Target, the DUF5679 domain-containing protein from an unclassified Planctomycetota: MATIPFPQFTPSARNRWEKVPDWAREKILETVWCGNCLAGTPMQLRVGRMENKCLILEGTCETCGNDVVRLIEPEE
Starting binder, a nanobody of 118 residues: QVQLQESGGGLVQAGGSLRLSCAASGTSISYIDVGWYRQAPGKERELVAGINDGGRTRYADSVKSRFTISRDNAKNTVYLQMNSLKPEDTAVYYCAAFGEEHYGKEYWGQGTQVTVSS

In silico complex, binder last:
């Protein structure tokens, strides 16, 4: 049984993500490394959370369906 | 911590060859994916070649059959052999590492300039 919540951000992750300009958010989500495709690929974003002050974006590769993740380092 | 250092760039005449090196420290290249990217002035950075931790490779169409990505686990280094170079291959070349154990953290080298003269 798989339960996958649609785009869920913790409050702190949402605050951090919303500080990223729209053009940068689009670029980040379009170029997530997929180890199956061996390329940057568009991500279907599912989860945003914070880990050690870093924003973690989790989702699936839109090309092959593999799980992918992207870390965004703390803002200045 | 993971660090990447590129070398091997330079000026070369069209039709020539260069081999770029990406030396890694702070991790074993046996456990990461590595991509070579390039960026020409005024253009977006593009993937040129990739190799995963299992050794499977992929190439951009523009460099297929001319470029070869490989790794030497004993030297902890990934190479990009570039043959039959064309002026349009002129760019700054970057290696990048993608570590699954670090929640998708990307590690990037400083870049090495490749200039192909006609």
């Amino acid at each position: 049984m798989a339960t996958i919540p649609f785009p869920q951000f913790t409050p702190s992750a949402r605050n951090r993500w919303e500080k990223v300009p729209d053009w940068a958010r689009e670029k980040i989500l379009e170029t997530v490394w997929c180890g199956n495709c061996l390329a940057g690929t568009p991500m279907q974003l599912r989860v945003g959370r914070m880990e050690n002050k870093c924003l973690i974006l989790e989702g699936t590769c839109e090309t092959c369906g593999n799980d992918v993740v992207r870390l965004i380092e703390p803002e200045e | 911590q993971v660090q990447l250092q590129e070398s091997g760039g330079g000026l070369v005449q069209a039709g020539g060859s260069l081999r770029l090196s990406c030396a890694a420290s702070g991790t074993s290249i046996s456990y990461i994916d590595v991509g070579w990217y390039r960026q020409a002035p005024g253009k977006e950075r593009e993937l040129v070649a990739g190799i995963n931790d299992g050794g499977r490779t992929r190439y951009a169409d523009s460099v297929k059959s001319r470029f070869t990505i490989s790794r030497d686990n004993a030297k902890n280094t990934v190479y990009l052999q570039m043959n039959s170079l064309k002026p349009e291959d002129t760019a700054v070349y970057y290696c990048a590492a993608f570590g699954e154990e670090h929640y998708g953290k990307e590690y990037w080298g400083q870049g090495t300039q490749v200039t192909v003269s006609s």

Binder residues are numbered sequentially along the chain shown, not by an antibody scheme. Everything said here about structure and binding is computed; none of it has been measured in a laboratory.

The starting nanobody is modelled against a mixed surface of the target. At one end, the target's W33 is touched by the binder's D33 in CDR1, which also hydrogen-bonds to it, and by F98 in CDR3. Beside it, the target's N36, C37 and L38 meet CDR2: R56 and R58 hydrogen-bond to the backbone of N36 and C37 respectively, and both pack on L38 together with N52. The framework residue L47 covers A39. At the other end, CDR3 runs along a charged stretch of the target. There Y103 rests against E51 and I56, Y103 and G104 pair backbone to backbone with L71, K105 forms a salt bridge with E73, and E106 forms one with R70.

**Mutant 1: G104L and E106F**

Two substitutions fall near the end of CDR3. G104 has no side chain and meets the target's L71 through a backbone hydrogen bond. E106 packs against the target's R70 and forms a salt bridge with it. Following G104L and E106F, this binder is predicted to bind the target much less tightly, and the best design so far stays as it is. The model finds no reliable placement for the complex. A likely contributor is the loss of charge at 106, since phenylalanine cannot form a salt bridge with R70, but the two changes are not separated.

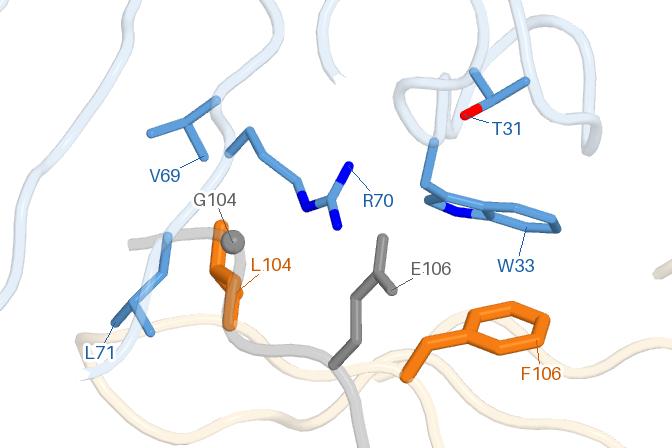
G104L and E106F near the target's T31, W33, V69, R70 and L71, with the old side chains gray, the new ones orange and the target's residues blue. Throughout, dashed lines are the polar contacts of just the one model drawn; the text goes by what most predictions agree on, which may be fewer bonds.

**Mutant 2: F98I**

F98, in CDR3, lays its aromatic ring against the target's W33. The substitution puts a smaller, branched aliphatic side chain there. Relative to the best design so far, F98I makes the binder a far poorer predicted binder of the target, and it is not kept. No dependable pose emerges. Isoleucine is still hydrophobic, so greasiness alone is probably not enough opposite W33; the size and aromaticity of phenylalanine seem to matter.

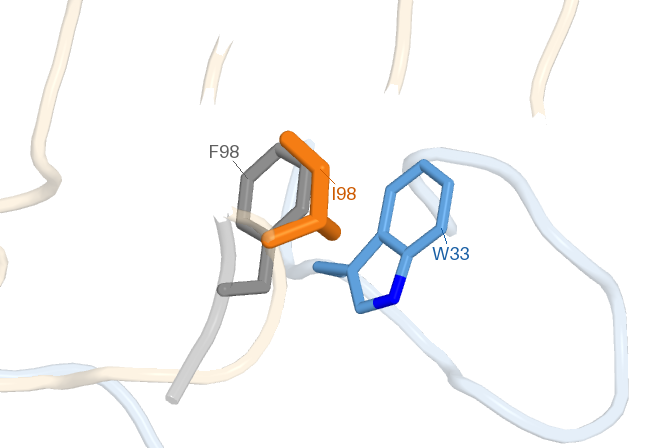
F98I, laid onto the earlier design's pose, beside the target's W33.

**Mutant 3: N52G**

N52, in CDR2, packs on the target's L38, close to where R56 and R58 also make contact. The substitution removes its side chain altogether. Predicted outcome of N52G: it stabilizes the complex with the target, and the substitution is carried forward. G52 now only grazes L38, while R56, already hydrogen-bonded to the backbone of the target's N36, gains a further bond to the backbone of G35. Perhaps the smaller residue gives the arginine more room.

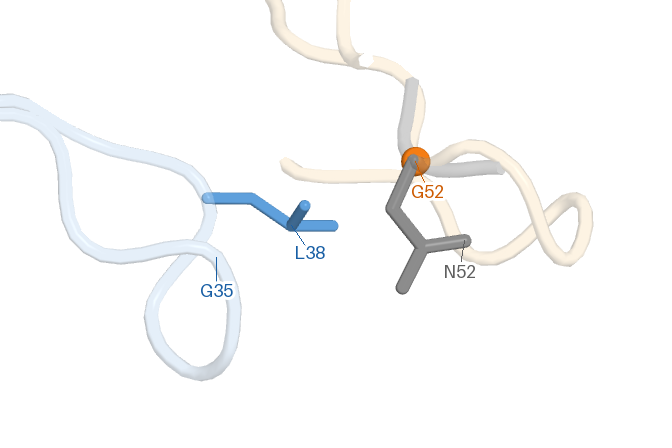
N52G near the target's G35 and L38.

**Mutant 4: E100M and Y103D**

Both substitutions are in CDR3. E100 lies at the margin of the interface, lightly touching the target's D67 and V69. Y103 packs on I56 and shares a backbone hydrogen bond with L71. Against the best design so far, the pair likely wins on binding, by prediction, and both changes are carried forward. M100 settles on no particular target residue, and D103 packs on L71 instead of I56. Removing a negative charge near the target's D67 may help, but neither substitution can be credited alone.

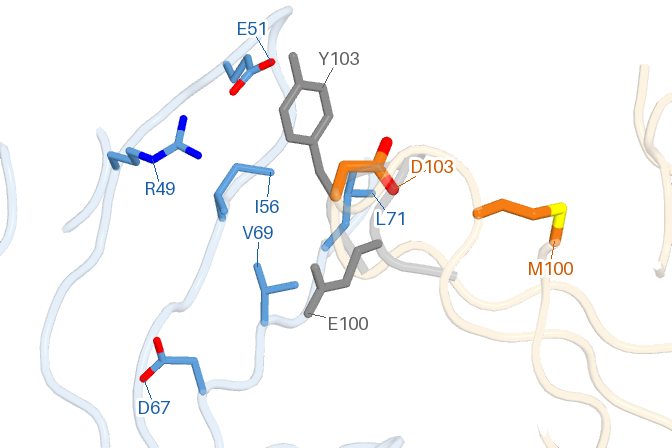
Y103D and E100M near the target's R49, E51, I56, D67, V69 and L71.

**Mutant 5: D33Y**

D33, in CDR1, both hydrogen-bonds to the target's W33 and packs against it. The substitution exchanges a small, charged side chain for a large aromatic one. Taken on its own, D33Y appears to disfavor binding strongly in the prediction, so D33 remains. The modelled complex no longer settles into a trustworthy arrangement. Tyrosine can still form hydrogen bonds, so the likelier difficulty is its bulk, its missing charge, or both.

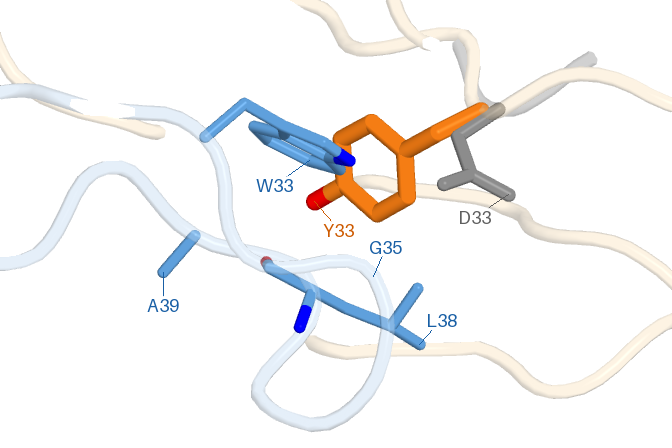
D33Y, laid onto the earlier design's pose, near the target's W33, G35, L38 and A39.

**Mutant 6: R58F, G104L and K105T**

Three substitutions span two loops. In CDR2, R58 hydrogen-bonds to the backbone of the target's C37 and packs on L38 and A39. In CDR3, G104 keeps its backbone bond to L71, while K105 packs on L71 and forms a salt bridge with E73. Scoring the trio suggests much poorer binding to the target, and none of it is kept. The prediction offers no credible pose. Phenylalanine cannot replace the arginine's hydrogen bond, nor threonine the lysine's charge, so several losses may add up; their shares are unknown.

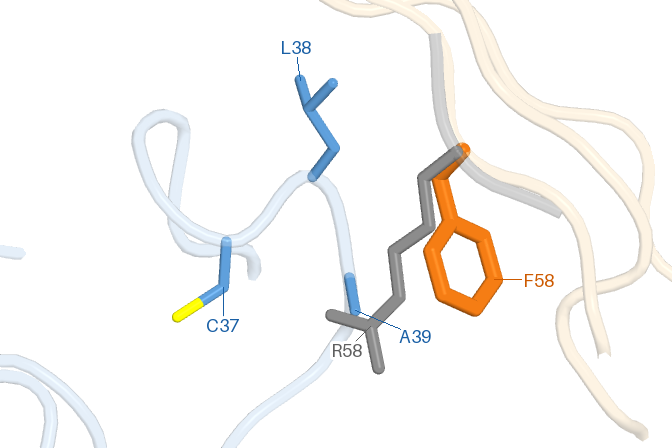
R58F, laid onto the earlier design's pose, near the target's C37, L38 and A39.

**Mutant 7: I32L, G99D and E101R**

None of the residues replaced here, I32 in CDR1 and G99 and E101 in CDR3, has a steady contact with the target. Following the three substitutions, this binder is predicted to bind the target more tightly, and all three are carried forward. The new residues make no steady contact either; the differences lie in their neighbors. M100 now packs on the target's W33, and D103 forms a salt bridge with R49, though it also sits near the like-charged E51. In exchange, G104 loses its backbone bond to L71 and K105 its packing there. The changes may act indirectly, by resettling CDR3, but the contacts do not show which one matters.

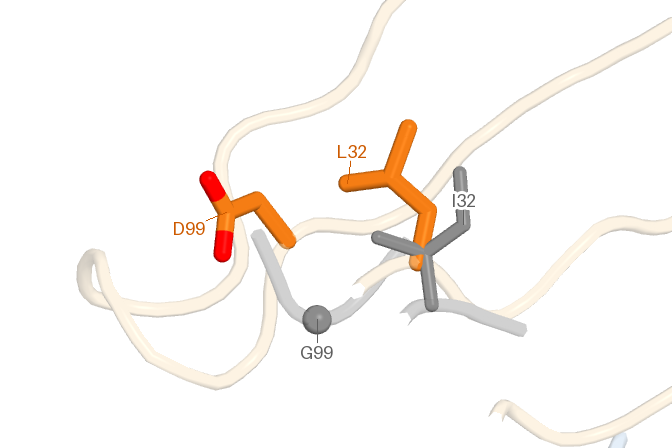
I32L and G99D, with no target residue close enough to be drawn.

**Mutant 8: D103A**

D103 now has a busy position in CDR3. It forms a salt bridge with the target's R49, lies close to the like-charged E51, packs on I56, V69 and L71, and pairs with L71 through the backbone. The substitution removes the charge and leaves a small side chain. Relative to the best design so far, D103A makes the binder a roughly equivalent predicted binder of the target, so D103 is retained. A103 keeps the packing and the backbone bond. The attraction to R49 and the repulsion from E51 may largely cancel, which would explain why losing both costs so little.

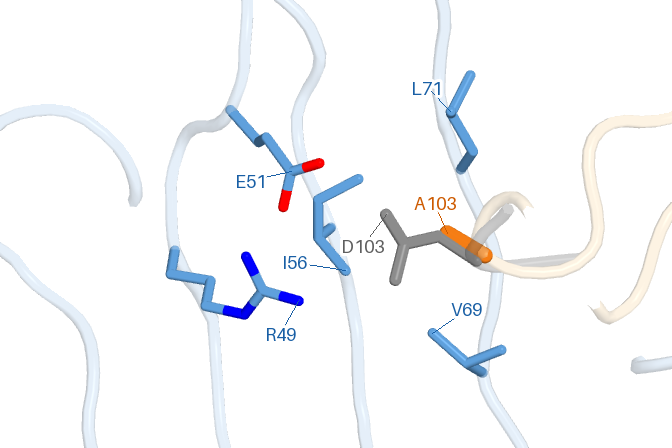
D103A near the target's R49, E51, I56, V69 and L71.

**Mutant 9: F98E and D103Q**

F98 packs on the target's W33, and D103 holds the contacts just described. One substitution puts a negative charge in place of the aromatic ring; the other gives position 103 a neutral, polar side chain. Predicted outcome of F98E with D103Q: it severely destabilizes the complex with the target, and the best design so far stands. No convincing pose is found. Since position 103 tolerates loss of its charge in D103A, the exchange of an aromatic ring for a charged group at 98 is the likelier problem, though this mutant does not prove it.

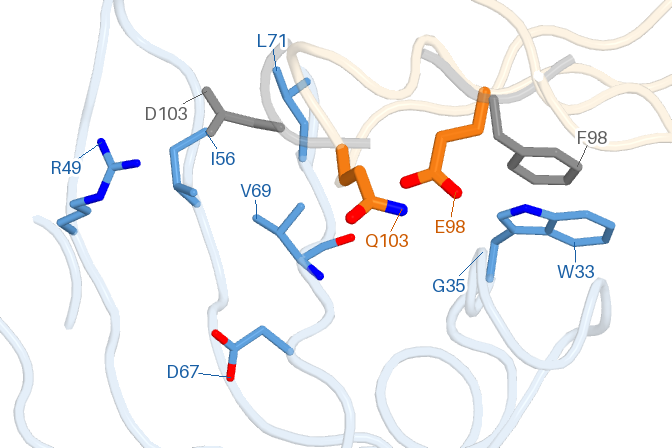
D103Q and F98E, laid onto the earlier design's pose, near the target's W33, G35, R49, I56, D67, V69 and L71.

**Mutant 10: G35N and R58Y**

G35, in CDR1, lies just within reach of the target's W33. R58, in CDR2, hydrogen-bonds to the backbone of C37 and packs on L38 and A39. Against the best design so far, G35N and R58Y together likely lose heavily on binding, by prediction, and neither is adopted. The model cannot place the mutant with confidence. Asparagine adds bulk where there was none, and tyrosine lacks the arginine's charge and reach; either could be responsible.

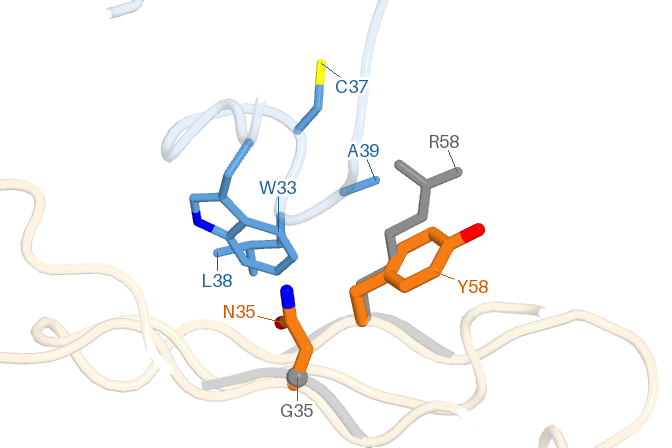
R58Y and G35N, laid onto the earlier design's pose, near the target's W33, C37, L38 and A39.

**Mutant 11: D33S and K105M**

D33 hydrogen-bonds to and packs on the target's W33, while K105 forms a salt bridge with E73 at the far end of the site. Taken together, D33S and K105M appear to disfavor binding strongly in the prediction, and both original residues stay. Again there is no pose to rely on. Both replacements are uncharged, so the salt bridge with E73 cannot form, and serine offers W33 a smaller, neutral partner. The two effects remain entangled.

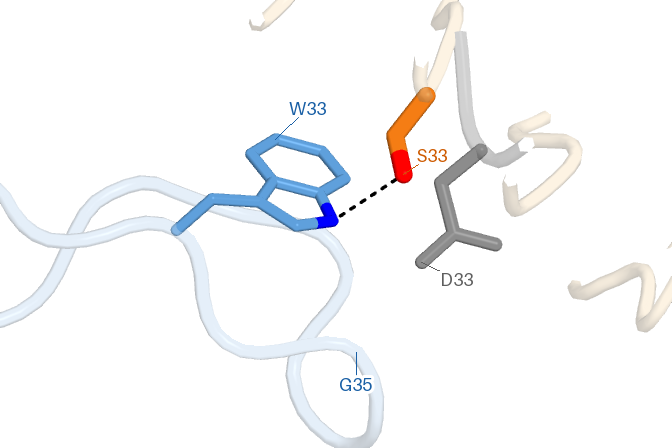
D33S near the target's W33 and G35.

**Mutant 12: R56Y and F98N**

R56, in CDR2, hydrogen-bonds to the backbone of the target's G35 and N36 and packs on L38. F98 packs on W33. Scoring R56Y with F98N suggests far poorer binding to the target, and the best design so far is unchanged. The complex cannot be positioned dependably. Asparagine is small and polar, a poor match for the aromatic face of W33, but the change at 56 may contribute as well.

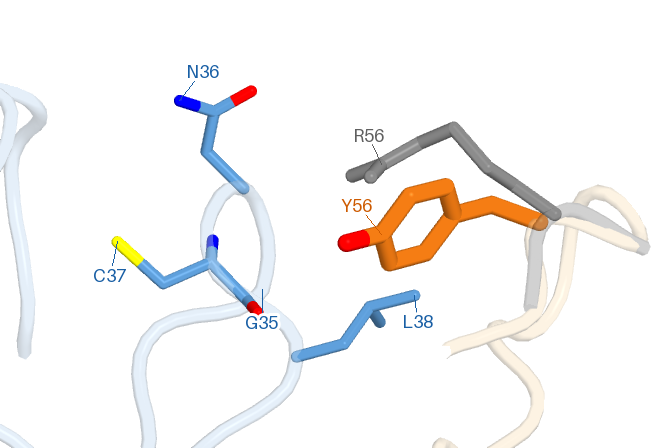
R56Y, laid onto the earlier design's pose, near the target's G35, N36, C37 and L38.

**Mutant 13: R56V**

Here R56 is replaced alone. Its backbone hydrogen bonds to G35 and N36 and its packing on L38 are all at stake. Following R56V, this binder is predicted to bind the target less tightly, a plain loss, and R56 is kept. V56 still packs on L38, but a valine side chain cannot hydrogen-bond. The missing bonds to G35 and N36 therefore offer a reasonable explanation.

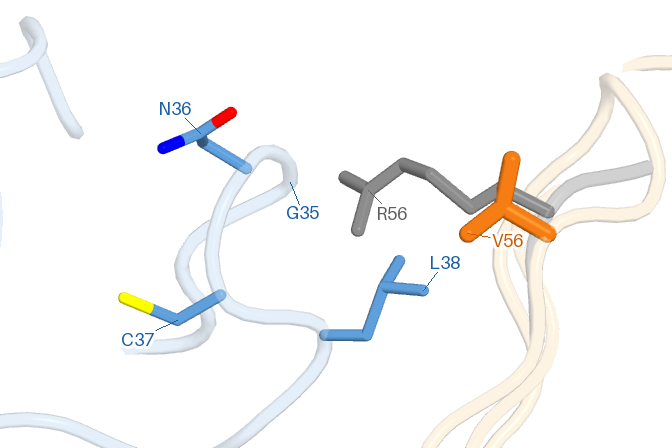
R56V near the target's G35, N36, C37 and L38.

**Mutant 14: D53S, M100Y and D103Y**

D53, in CDR2, has no steady partner on the target. M100 packs on W33, and D103 has its salt bridge with R49, its packing and its backbone bond to L71. Relative to the best design so far, the three substitutions make the binder a poorer predicted binder of the target, and they are dropped. S53 remains without a partner, and Y100 loses the contact with W33. Y103 packs on E51, I56 and L71 and keeps the backbone bond, but not the salt bridge. The lost W33 contact may weigh most, since D103A shows that the salt bridge is dispensable; the combination leaves this open.

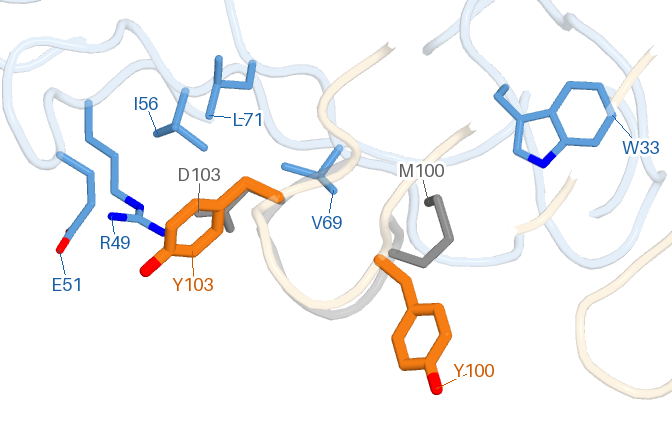
D103Y and M100Y near the target's W33, R49, E51, I56, V69 and L71.

**Mutant 15: D33E and F98L**

Both substitutions face the target's W33. D33E keeps the negative charge on a longer side chain; F98L keeps the hydrophobic character without the ring. Predicted outcome of D33E with F98L: it greatly destabilizes the complex with the target, and neither is retained. No firm pose results. Leucine, like isoleucine in F98I, cannot supply an aromatic ring, which may be enough to account for the loss. Whether glutamate would be tolerated alone is not shown.

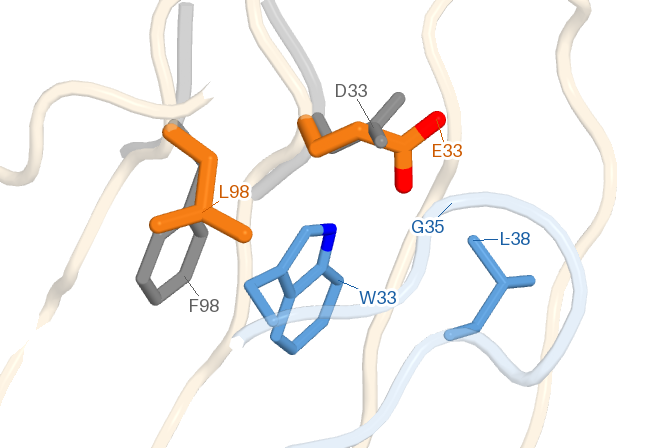
D33E and F98L, laid onto the earlier design's pose, near the target's W33, G35 and L38.

**Mutant 16: D33S, G35N and R56Y**

This mutant changes D33, with its hydrogen bond to the target's W33; G35, which only brushes that tryptophan; and R56, bound to the backbone of G35 and N36 on the target. Against the best design so far, the three together likely lose on binding by a wide margin, according to the prediction, and none is carried forward. The model gives no usable pose. Serine and tyrosine both remove a charge while asparagine adds bulk, so the loss has several plausible sources.

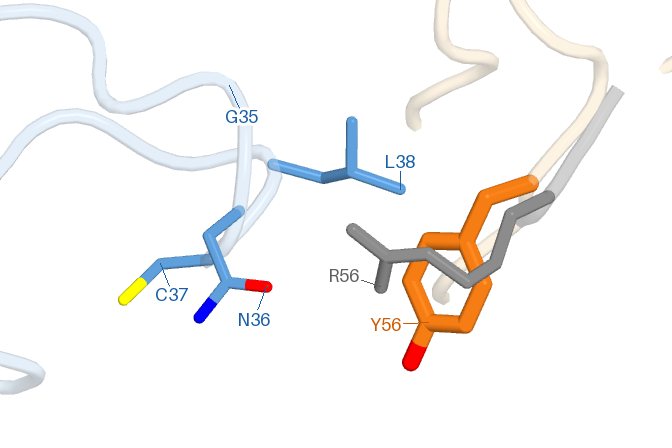
R56Y, laid onto the earlier design's pose, near the target's G35, N36, C37 and L38.

**Mutant 17: D33V, F98L and E106K**

D33 and F98 both contact the target's W33, and E106 forms a salt bridge with R70. Taken together, D33V, F98L and E106K appear to disfavor binding strongly in the prediction, and the original residues remain. No arrangement of the complex is predicted with assurance. The plainest fault is probably at 106, where lysine sets a positive charge against the target's positive R70, but the other two changes could be just as costly.

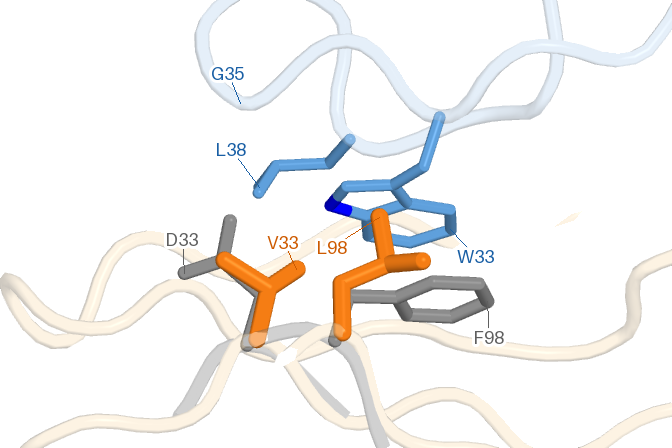
D33V and F98L, laid onto the earlier design's pose, near the target's W33, G35 and L38.

**Mutant 18: G52M and R56L**

G52, the small CDR2 residue carried forward earlier, barely meets the target's L38. R56 hydrogen-bonds to the backbone of G35 and N36 and packs on L38. Scoring G52M with R56L suggests much poorer binding to the target, and the best design so far is kept. The modelled pose is too uncertain to interpret. Leucine, like valine, cannot hydrogen-bond through its side chain. Since R56V costs less, the bulk of M52 may add to the damage.

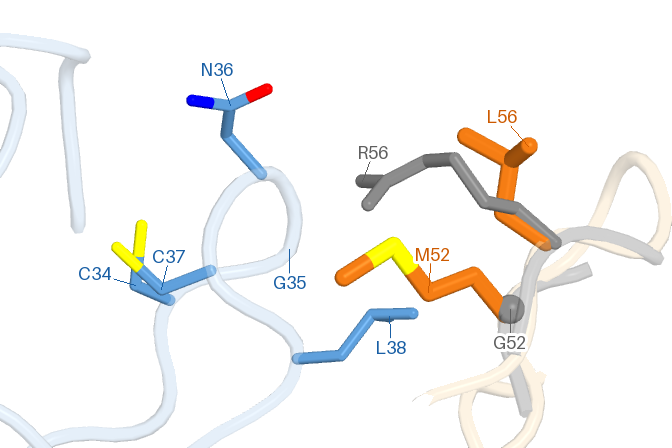
R56L and G52M, laid onto the earlier design's pose, near the target's C34, G35, N36, C37 and L38.

**Mutant 19: G104P**

G104 now makes only light contact with the target's V69, its earlier backbone bond to L71 having gone. The substitution brings in the most rigid of the residues. Following G104P, this binder is predicted to bind the target far less tightly, and G104 stays. P104 does pack on V69, but the neighboring D103 loses its packing on I56 and L71. Proline's stiffness may disturb the path of the loop, so that the new contact costs more than it brings.

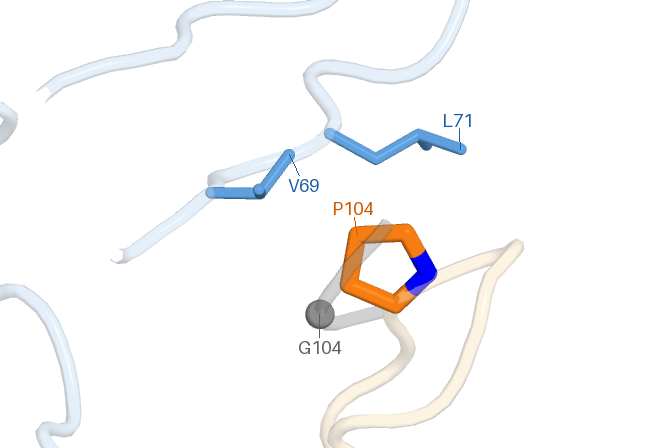
G104P near the target's V69 and L71.

**The final design**

The best design overall carries six substitutions relative to the start: I32L, N52G, G99D, E100M, E101R and Y103D. It is predicted to bind far better than the starting nanobody, and its modelled interface is a confident one.

Final binder: QVQLQESGGGLVQAGGSLRLSCAASGTSISYLDVGWYRQAPGKERELVAGIGDGGRTRYADSVKSRFTISRDNAKNTVYLQMNSLKPEDTAVYYCAAFDMRHDGKEYWGQGTQVTVSS

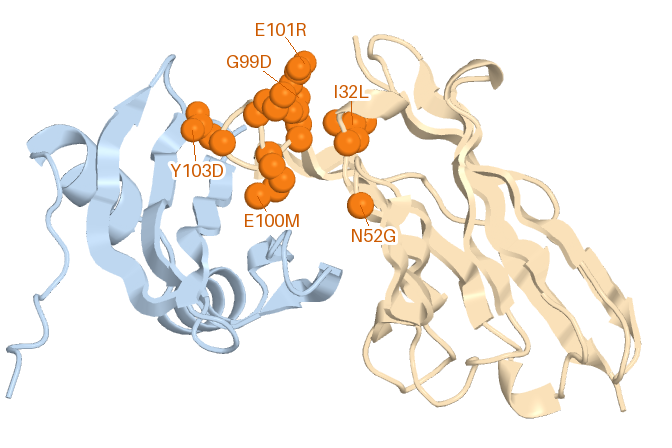
The whole final complex, with the target pale blue, the binder pale orange and the side chains that differ from the start shown as orange spheres.

**What this target wants from a binder**

The predictions favor a binder that meets the target's W33 with an aromatic ring and a small acid. F98 is the clearer case: isoleucine fails alone, and leucine, asparagine and glutamate all fail in combinations. At D33, tyrosine fails alone, while serine, glutamate and valine fail only in company, so aspartate is the safe choice rather than a proven necessity. M100 adds a further contact with W33 that seems worth keeping.

Around the target's G35 to A39, the predictions favor arginines in CDR2. R56 binds backbone and packs on L38, and valine, which only packs, is plainly worse. R58 seems to play a similar part, though it is only ever replaced alongside other residues. Beside them, a glycine at 52 does better than asparagine, and bulk there is suspect.

Along the charged edge, the charges should be opposite to the target's: K105 toward E73 and E106 toward R70. Neither is tested alone, so their separate worth is uncertain. Position 103 is more forgiving, since alanine does about as well as aspartate. G104 should stay glycine, because proline fails there alone and leucine fails in both combinations that include it.

What to avoid, then, is replacing the ring opposite W33, trading the CDR2 arginine at 56 for a purely greasy side chain, and stiffening CDR3 at 104. Residues without target contacts still deserve attention: the joint change at 32, 99 and 101 is predicted to help, apparently through its neighbors.